# A nanobody against a DUF6922 protein, mutant by mutant

The target is a DUF6922 domain-containing protein from Cytophagales, possibly just one domain of it.

Target sequence: MNWQKKLFWDIDVTTLDTEKHAGFIMERVLHRGDLDDWNQLKKMYGWARLKEEAIKLRNLDLKTLIFLSTILNIPKDQFRCYSQIQLNQNI

Starting nanobody sequence: EVQLVESGGGVVQPGGSLRLSCVASRIDVSDHSMAWYRQTPGNQRDWLATIFYDGDTIYADSVKGRFTVSRDNAKNTVYLQMNSLRPEDTALYYCRDYRGDYWGQGTLVTVSS

Modelled complex:
């Protein structure tokens, strides 16, 4: 689909490398995409790679982290950014 | 909450150089992908360069080879080194945090003879 116009209007997608920049692409789809975009991510990377990338993501809001934890069946404390999210919300 | 403050803009002759700085607060630039944009009156903001949180960088064709994005994690600062400046580089330059969609106020660069 035309992700340049839908999700990446603010950057030239031809400069993105789907392997090197998987985290950036995944974060954009998770925060701004719809279910069809998520399904495209699954086709592009496969379930195993998505699980591997998800726990390394650095820029997740709490809702997105909970979604990923649930749909991927990964405990929240295995996510790289979980402790930082808790610190930002604590106090 | 999150603030991005650009600086380093000014007036420079064609062929000159400037280094822009973007100091961030309330985010850690080492965990964020950050970008530079520029805007002229009446136009949309043009993407120039991105530095990903792993340090990899990409550039728009119009600036590749002339501009370099970098960062200093200890100072929580992202830089744009601009070389071989041209009159068409005259614009208001913004830094941006992709994750939270935060923008700075911009710093003006004027390239004139």
């Amino acid at each position: 689909m035309n992700w340049q116009k839908k999700l990446f209007w603010d950057i030239d997608v031809t400069t993105l490398d789907t392997e090197k920049h998987a985290g950036f692409i995944m974060e954009r789809v998770l925060h701004r995409g719809d279910l069809d975009d998520w399904n495209q991510l699954k086709k592009m990377y496969g379930w195993a790679r998505l699980k591997e990338e998800a726990i390394k993501l650095r820029n997740l809001d709490l809702k997105t982290l909970i979604f990923l934890s649930t749909i991927l069946n990964i405990p929240k404390d295995q996510f790289r950014c979980y402790s930082q999210i808790q610190l930002n919300q604590n106090i | 909450e999150v603030q991005l403050v650009e600086s380093g803009g000014g007036v420079v002759q064609p062929g000159g150089s400037l280094r822009l700085s973007c100091v961030a607060s309330r985010i850690d630039v080492s965990d964020h992908s950050m970008a530079w944009y520029r805007q002229t009156p009446g136009n949309q903001r043009d993407w120039l360069a991105t530095i990903f949180y792993d340090g990899d960088t990409i550039y728009a064709d119009s600036v590749k080879g002339r501009f370099t994005v970098s960062r200093d994690n200890a100072k929580n600062t992202v830089y744009l080194q601009m070389n071989s400046l041209r009159p068409e580089d005259t614009a208001l330059y913004y830094c941006r945090d992709y994750r939270g969609d935060y923008w700075g106020q911009g710093t003006l660069v004027t390239v004139s003879s």

The site spans loop residues such as the target's D10, I11, R58 and N59, and helical residues such as F24, E27 and R28. The binder is a 113-residue nanobody, and numbering runs sequentially along each chain, not by an antibody scheme. The starting design serves as the first lead. All structures and outcomes here are computed predictions, untested by experiment.

## Mutant 1

The binder's I58, in CDR2, rests against the target's I11 and T15. If the current lead acquires I to V at position 58, which way is binding predicted to move?

Upward, and this mutant becomes the current lead. Valine keeps only T15, but the binder's T50 now meets the target's I11, and its Y98 hydrogen-bonds to the target's D10 backbone. The shorter side chain may let its neighbours settle closer.

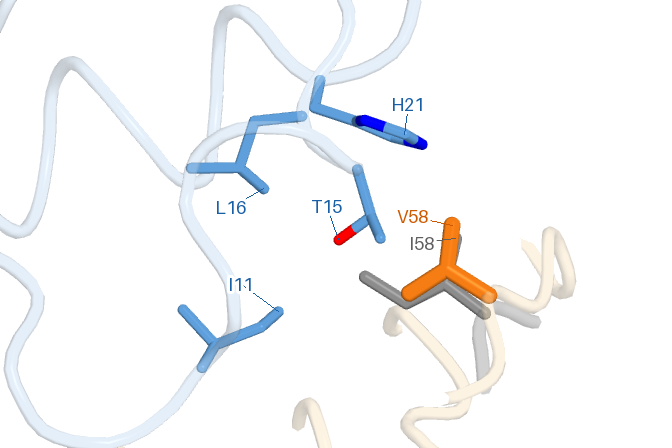
I to V at position 58 near the target's I11 and T15, with the old side chain gray, the new one orange and target residues blue. Only one of the repeated predictions is pictured each time, with dashes for its possible hydrogen bonds; the text follows the consensus of the predictions, so the two can differ.

## Mutant 2

The binder's Y53, in CDR2, hydrogen-bonds to the target's E27 and leans on its R58. True or false: Y to I at position 53 is predicted to loosen binding?

True, and the mutation is dropped. Isoleucine still touches R58 but cannot form the hydrogen bond, which probably matters among these charged residues.

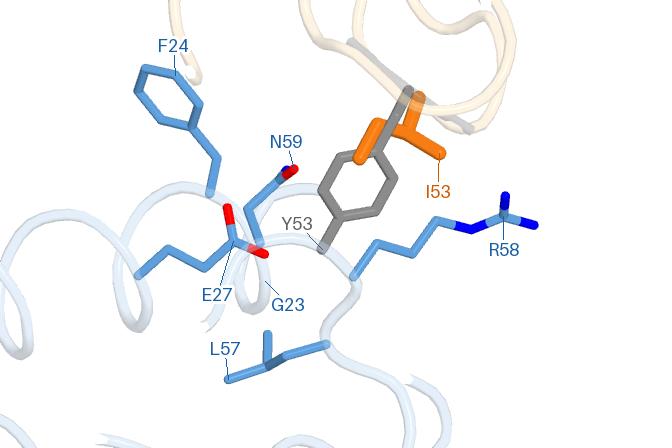
Y to I at position 53, with the target's E27 and R58.

## Mutant 3

The binder's S30, in CDR1, makes a backbone hydrogen bond to the target's R58. Is S to N at position 30 expected to raise affinity?

No, predicted affinity is about the same, and serine stays. Asparagine keeps the bond, presumably because a backbone contact depends little on the side chain.

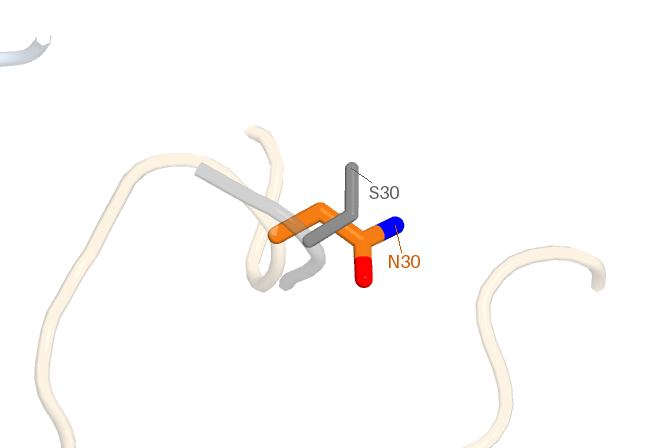
S to N at position 30, with no target residue close enough to be drawn.

## Mutant 4

The binder's R99, in CDR3, touches the target's H31 and N59 and hydrogen-bonds to the N59 backbone. With R to W at position 99, where does modelled binding go?

Up, making this the current lead. Tryptophan keeps both neighbours and adds the target's L60. Its broad ring likely buries enough surface to outweigh the lost hydrogen bond, along with lost links from the binder's D56 to the target's K20 and from Y98 to the target's D10 backbone.

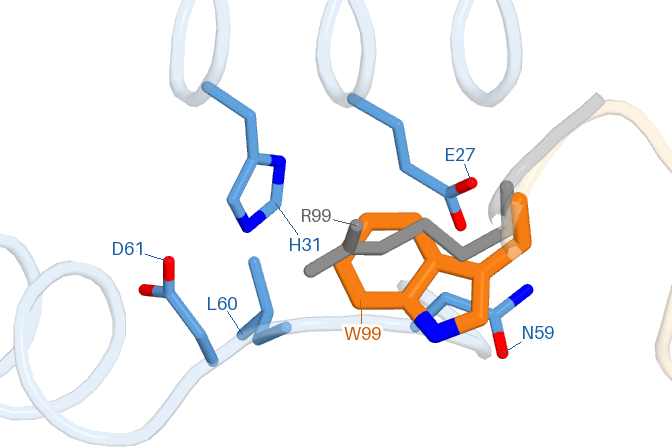
R to W at position 99, with the target's H31, N59 and L60.

## Mutant 5

The binder's Y98, in CDR3, lies against the target's D10 and F24. True or false: Y to S at position 98 weakens predicted binding?

True, so tyrosine stays. Serine only grazes these residues, and the binder's D31 loses a salt bridge to the target's R80. Although the binder's R96 gains contact with the target's W9, the missing ring probably leaves a gap.

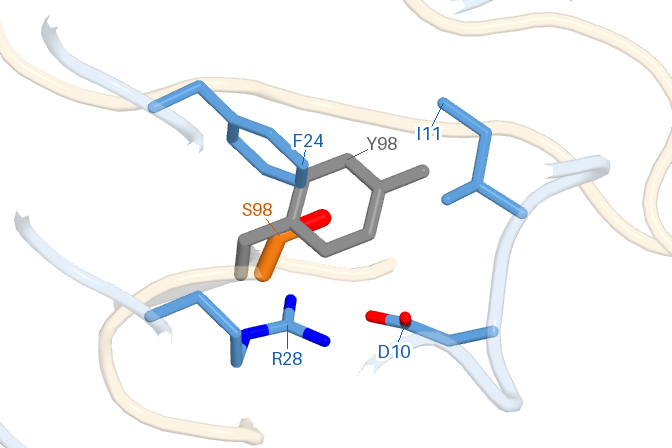
Y to S at position 98, with the target's D10 and F24.

## Mutant 6

In CDR2, Y53 contacts the target's E27 and R58, while D54 just brushes the target's K20. Do Y to S at position 53 and D to E at position 54 together raise computed affinity?

Yes, and both enter the current lead. Serine touches and hydrogen-bonds to the target's R58, and glutamate forms a salt bridge with it, while the binder's S30 loses its backbone bond. Polar partners appear to suit this arginine, but neither mutation can be credited alone.

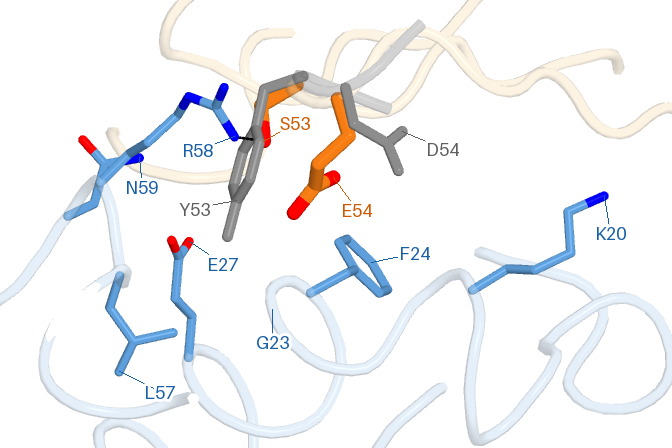
Y to S at position 53 and D to E at position 54, with the target's K20, E27 and R58.

## Mutant 7

The binder's T50, in CDR2, sits against the target's I11. Suppose the current lead takes T to W at position 50: which way is binding expected to shift?

Sharply downward, and the mutation is discarded. The model cannot place this binder reliably, so there are no new contacts to read. Tryptophan may simply be too large for the space.

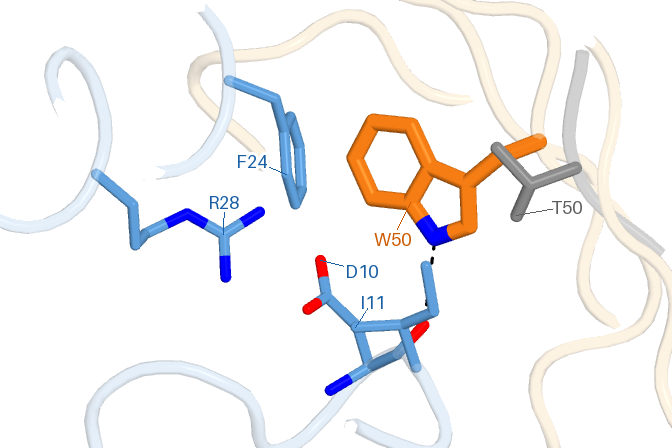
T to W at position 50, with the target's D10, I11, F24 and R28.

## Mutant 8

The binder's S33, in CDR1, touches the target's F24. True or false: the mutant with S to V at position 33 is modelled to bind less tightly than the current lead?

True, and serine is kept. Valine still meets F24, but the binder's F52 loses the target's I11, and its S53 loses the hydrogen bond to the target's R58. A branched side chain may nudge CDR2 out of place.

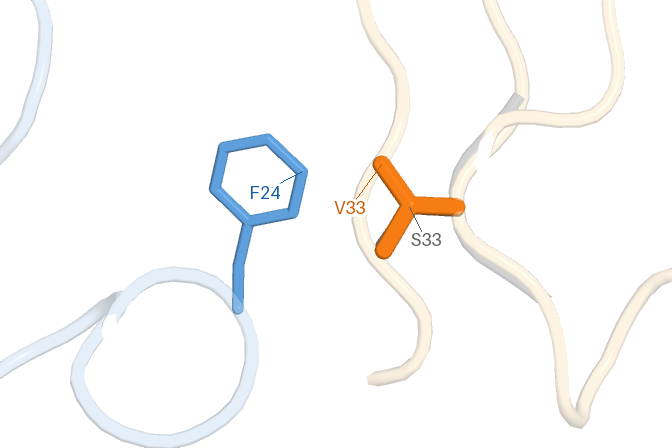
S to V at position 33, with the target's F24.

## Mutant 9

The binder's W99 covers the target's H31, N59 and L60. Is W to R at position 99 a predicted gain in affinity?

No, predicted affinity falls, and tryptophan stays. Arginine hydrogen-bonds to N59 and reaches the target's D61 but gives up L60, and the binder's D31 and S53 lose polar links to the target's R58. Tryptophan is thus preferred in both backgrounds, plausibly for its nonpolar contact.

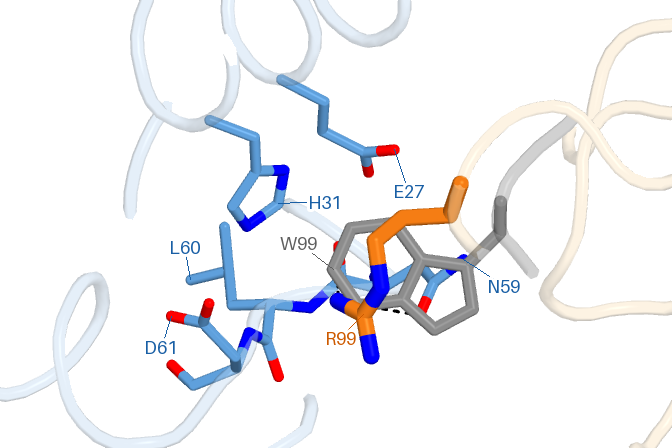
W to R at position 99, with the target's H31, N59, L60 and D61.

## Mutant 10

In the current lead, T50 contacts the target's I11. What would T to E at position 50 do to computed binding?

It would lower it steeply, so threonine remains. No dependable binding arrangement emerges. Glutamate is longer and charged, and burying it beside a nonpolar isoleucine is probably costly.

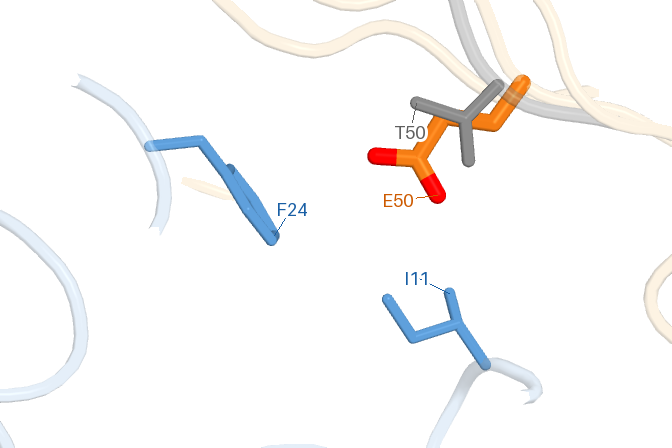
T to E at position 50, with the target's I11 and F24.

## Mutant 11

The binder's R96, in CDR3, forms a salt bridge with the target's D10 while lying near the target's like-charged R28 and R32. True or false: R to N at position 96 reduces predicted binding?

True, by a wide margin, and arginine is retained. Asparagine finds no lasting partner, and the binder's D31 and S53 also lose contacts. The salt bridge seems worth much more than any relief from repulsion.

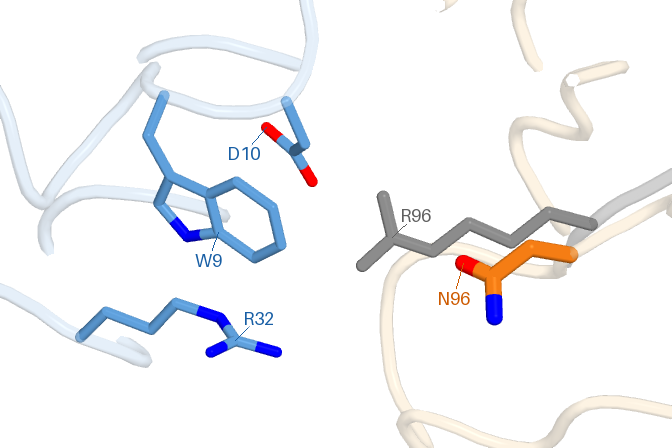
R to N at position 96, with the target's W9, D10 and R32.

## Mutant 12

The binder's D31, in CDR1, forms salt bridges with the target's R58 and R80 and a backbone hydrogen bond to its N59. Does D to K at position 31 improve modelled affinity?

No, it reduces it, and the current lead stands. Lysine keeps only the backbone bond, and the binder's S53 also lets go of the target's R58. A positive charge likely sits poorly beside two arginines.

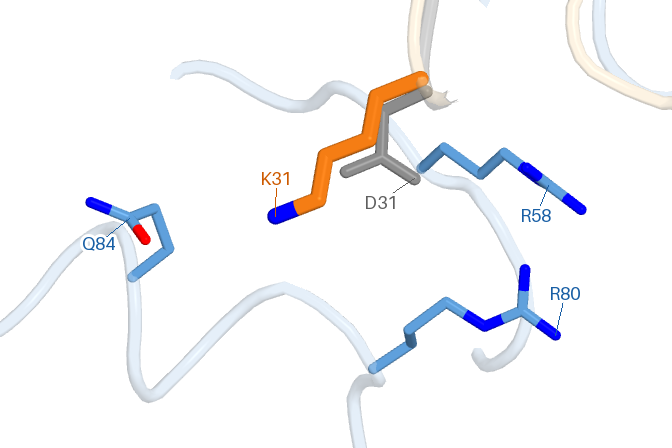
D to K at position 31, with the target's R58 and R80.

## Mutant 13

The binder's S53 touches and hydrogen-bonds to the target's R58. If the current lead acquires S to W at position 53, which way does predicted binding move?

Probably nowhere, and serine stays. Tryptophan spreads over the target's G23, E27, L57 and R58 and hydrogen-bonds to E27. Meanwhile the binder's E54 trades its salt bridge for a hydrogen bond to the G23 backbone, so gains and losses may cancel.

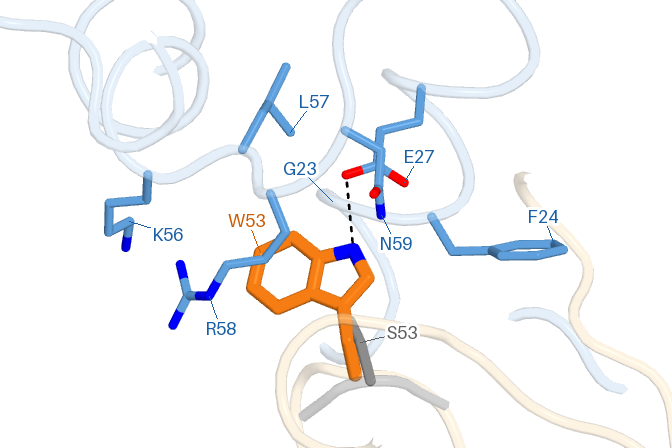
S to W at position 53, with the target's G23, E27, L57 and R58.

## Mutant 14

The binder's S33 meets the target's F24, and its W99 meets the target's H31, N59 and L60. True or false: S to I at position 33 with W to S at position 99 is expected to weaken binding?

True, greatly, and neither is kept. Isoleucine still touches F24, serine holds only N59, and the binder's T50 and F52 both lose the target's I11. Crowding at 33 and lost surface at 99 could each contribute.

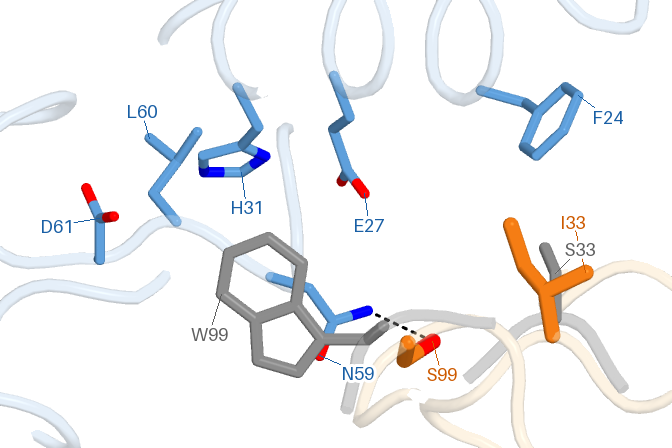
S to I at position 33 and W to S at position 99, with the target's F24, H31, N59 and L60.

## Mutant 15

The binder's T50 has the target's I11 as its partner. Is T to G at position 50 predicted to increase affinity?

No, predicted affinity drops, though less than with tryptophan or glutamate, and threonine stays. Glycine makes no stable contact, and the binder's E54 loses its salt bridge to the target's R58. The space seems to need filling, but only by something compact.

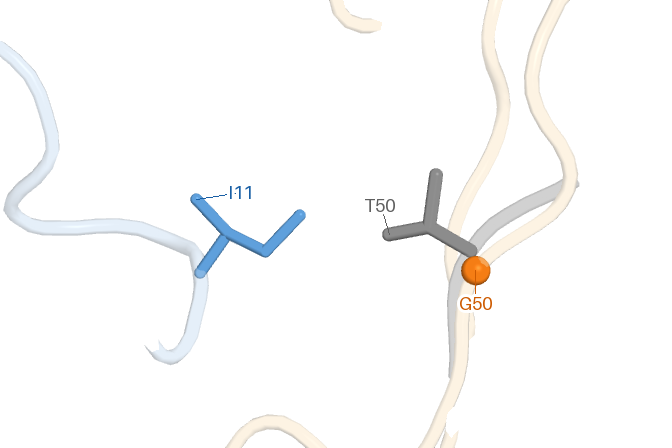
T to G at position 50, with the target's I11.

## Mutant 16

The binder's Y59, in CDR2, hardly reaches the target's T15, while Y98 rests on the target's D10 and F24. With Y to I at position 59 and Y to D at position 98, where does computed binding head?

Far downward, and both are rejected. Isoleucine remains marginal. Aspartate keeps F24 and gains a salt bridge to the target's R28 and a backbone bond to its R32, but lies near the negative D10. The binder's D61 also nears the target's D12. Repulsion and the lost ring at 98 are plausible causes, though the mutations are not separated.

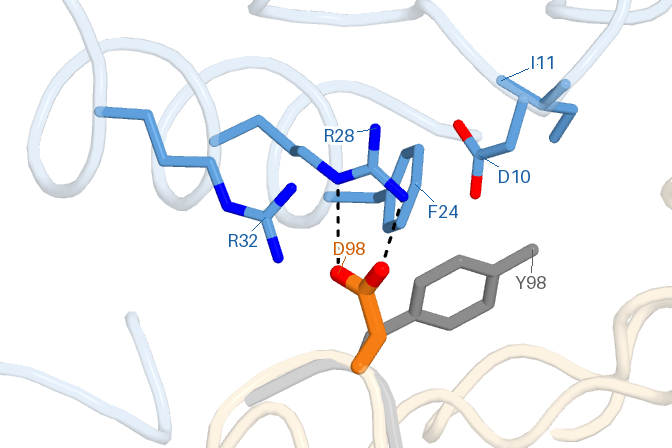
Y to D at position 98, with the target's D10, F24, R28 and R32.

## Mutant 17

The binder's S33 touches the target's F24, and its F52, in CDR2, nestles among the target's I11, L16, H21 and F24. True or false: S to Y at position 33 with F to V at position 52 lowers predicted affinity?

True, severely, and neither is adopted. The model gives no trustworthy placement. Tyrosine may crowd F24 while valine leaves a hollow, but their shares are unknown.

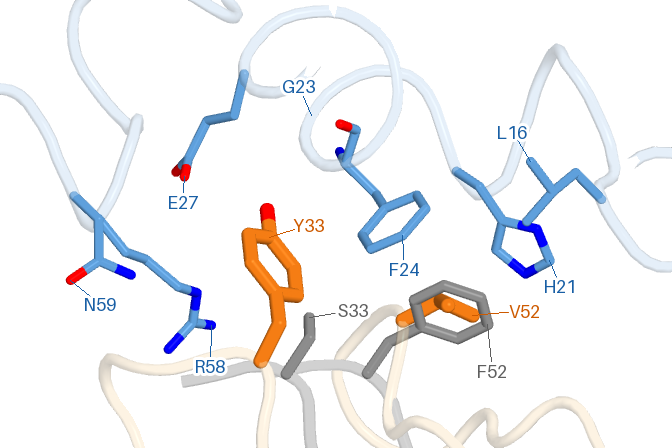
S to Y at position 33 and F to V at position 52, with the target's L16, H21 and F24.

## What this target wants

The best design overall is mutant 6, carrying I to V at position 58, R to W at position 99, Y to S at position 53 and D to E at position 54. It is predicted to bind far better than the start, with a confidently modelled interface.

Final sequence: EVQLVESGGGVVQPGGSLRLSCVASRIDVSDHSMAWYRQTPGNQRDWLATIFSEGDTVYADSVKGRFTVSRDNAKNTVYLQMNSLRPEDTALYYCRDYWGDYWGQGTLVTVSS

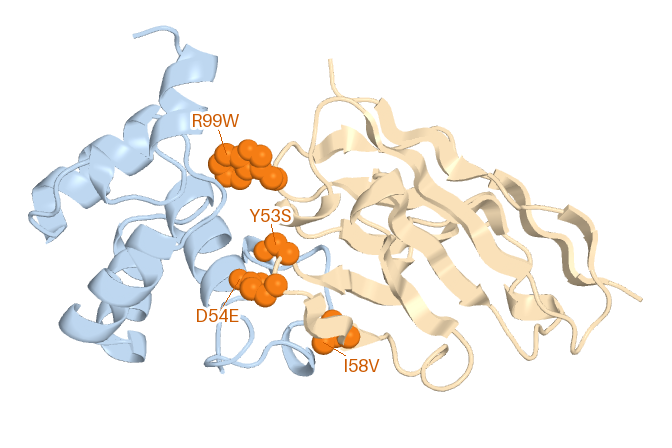
The final complex, with the target pale blue, the binder pale orange and side chains that differ from the start as orange spheres.

The predictions favor a snug fit over the target's I11, T15 and F24, with small serine at binder position 33, compact threonine at 50, valine at 58 and an aromatic ring at 98. The binder's F52 and framework W47 also cover this area, and framework Y37 bonds to the target's D10 backbone, though none is tested alone. At 99, tryptophan is favored for reaching the target's L60.

Around this patch, the predictions favor complementary charges: arginine at 96 for the target's D10, and aspartate at 31 for its R58 and R80. The target's R58 also accepts the pairing of serine at 53 with glutamate at 54. Position 53 tolerates different sizes but seems to need a hydrogen bond, while 30 accepts serine or asparagine.

They argue against added bulk at 33 or 50, an acid or glycine at 50, a positive charge at 31, and removing the ring at 98 or the arginine at 96.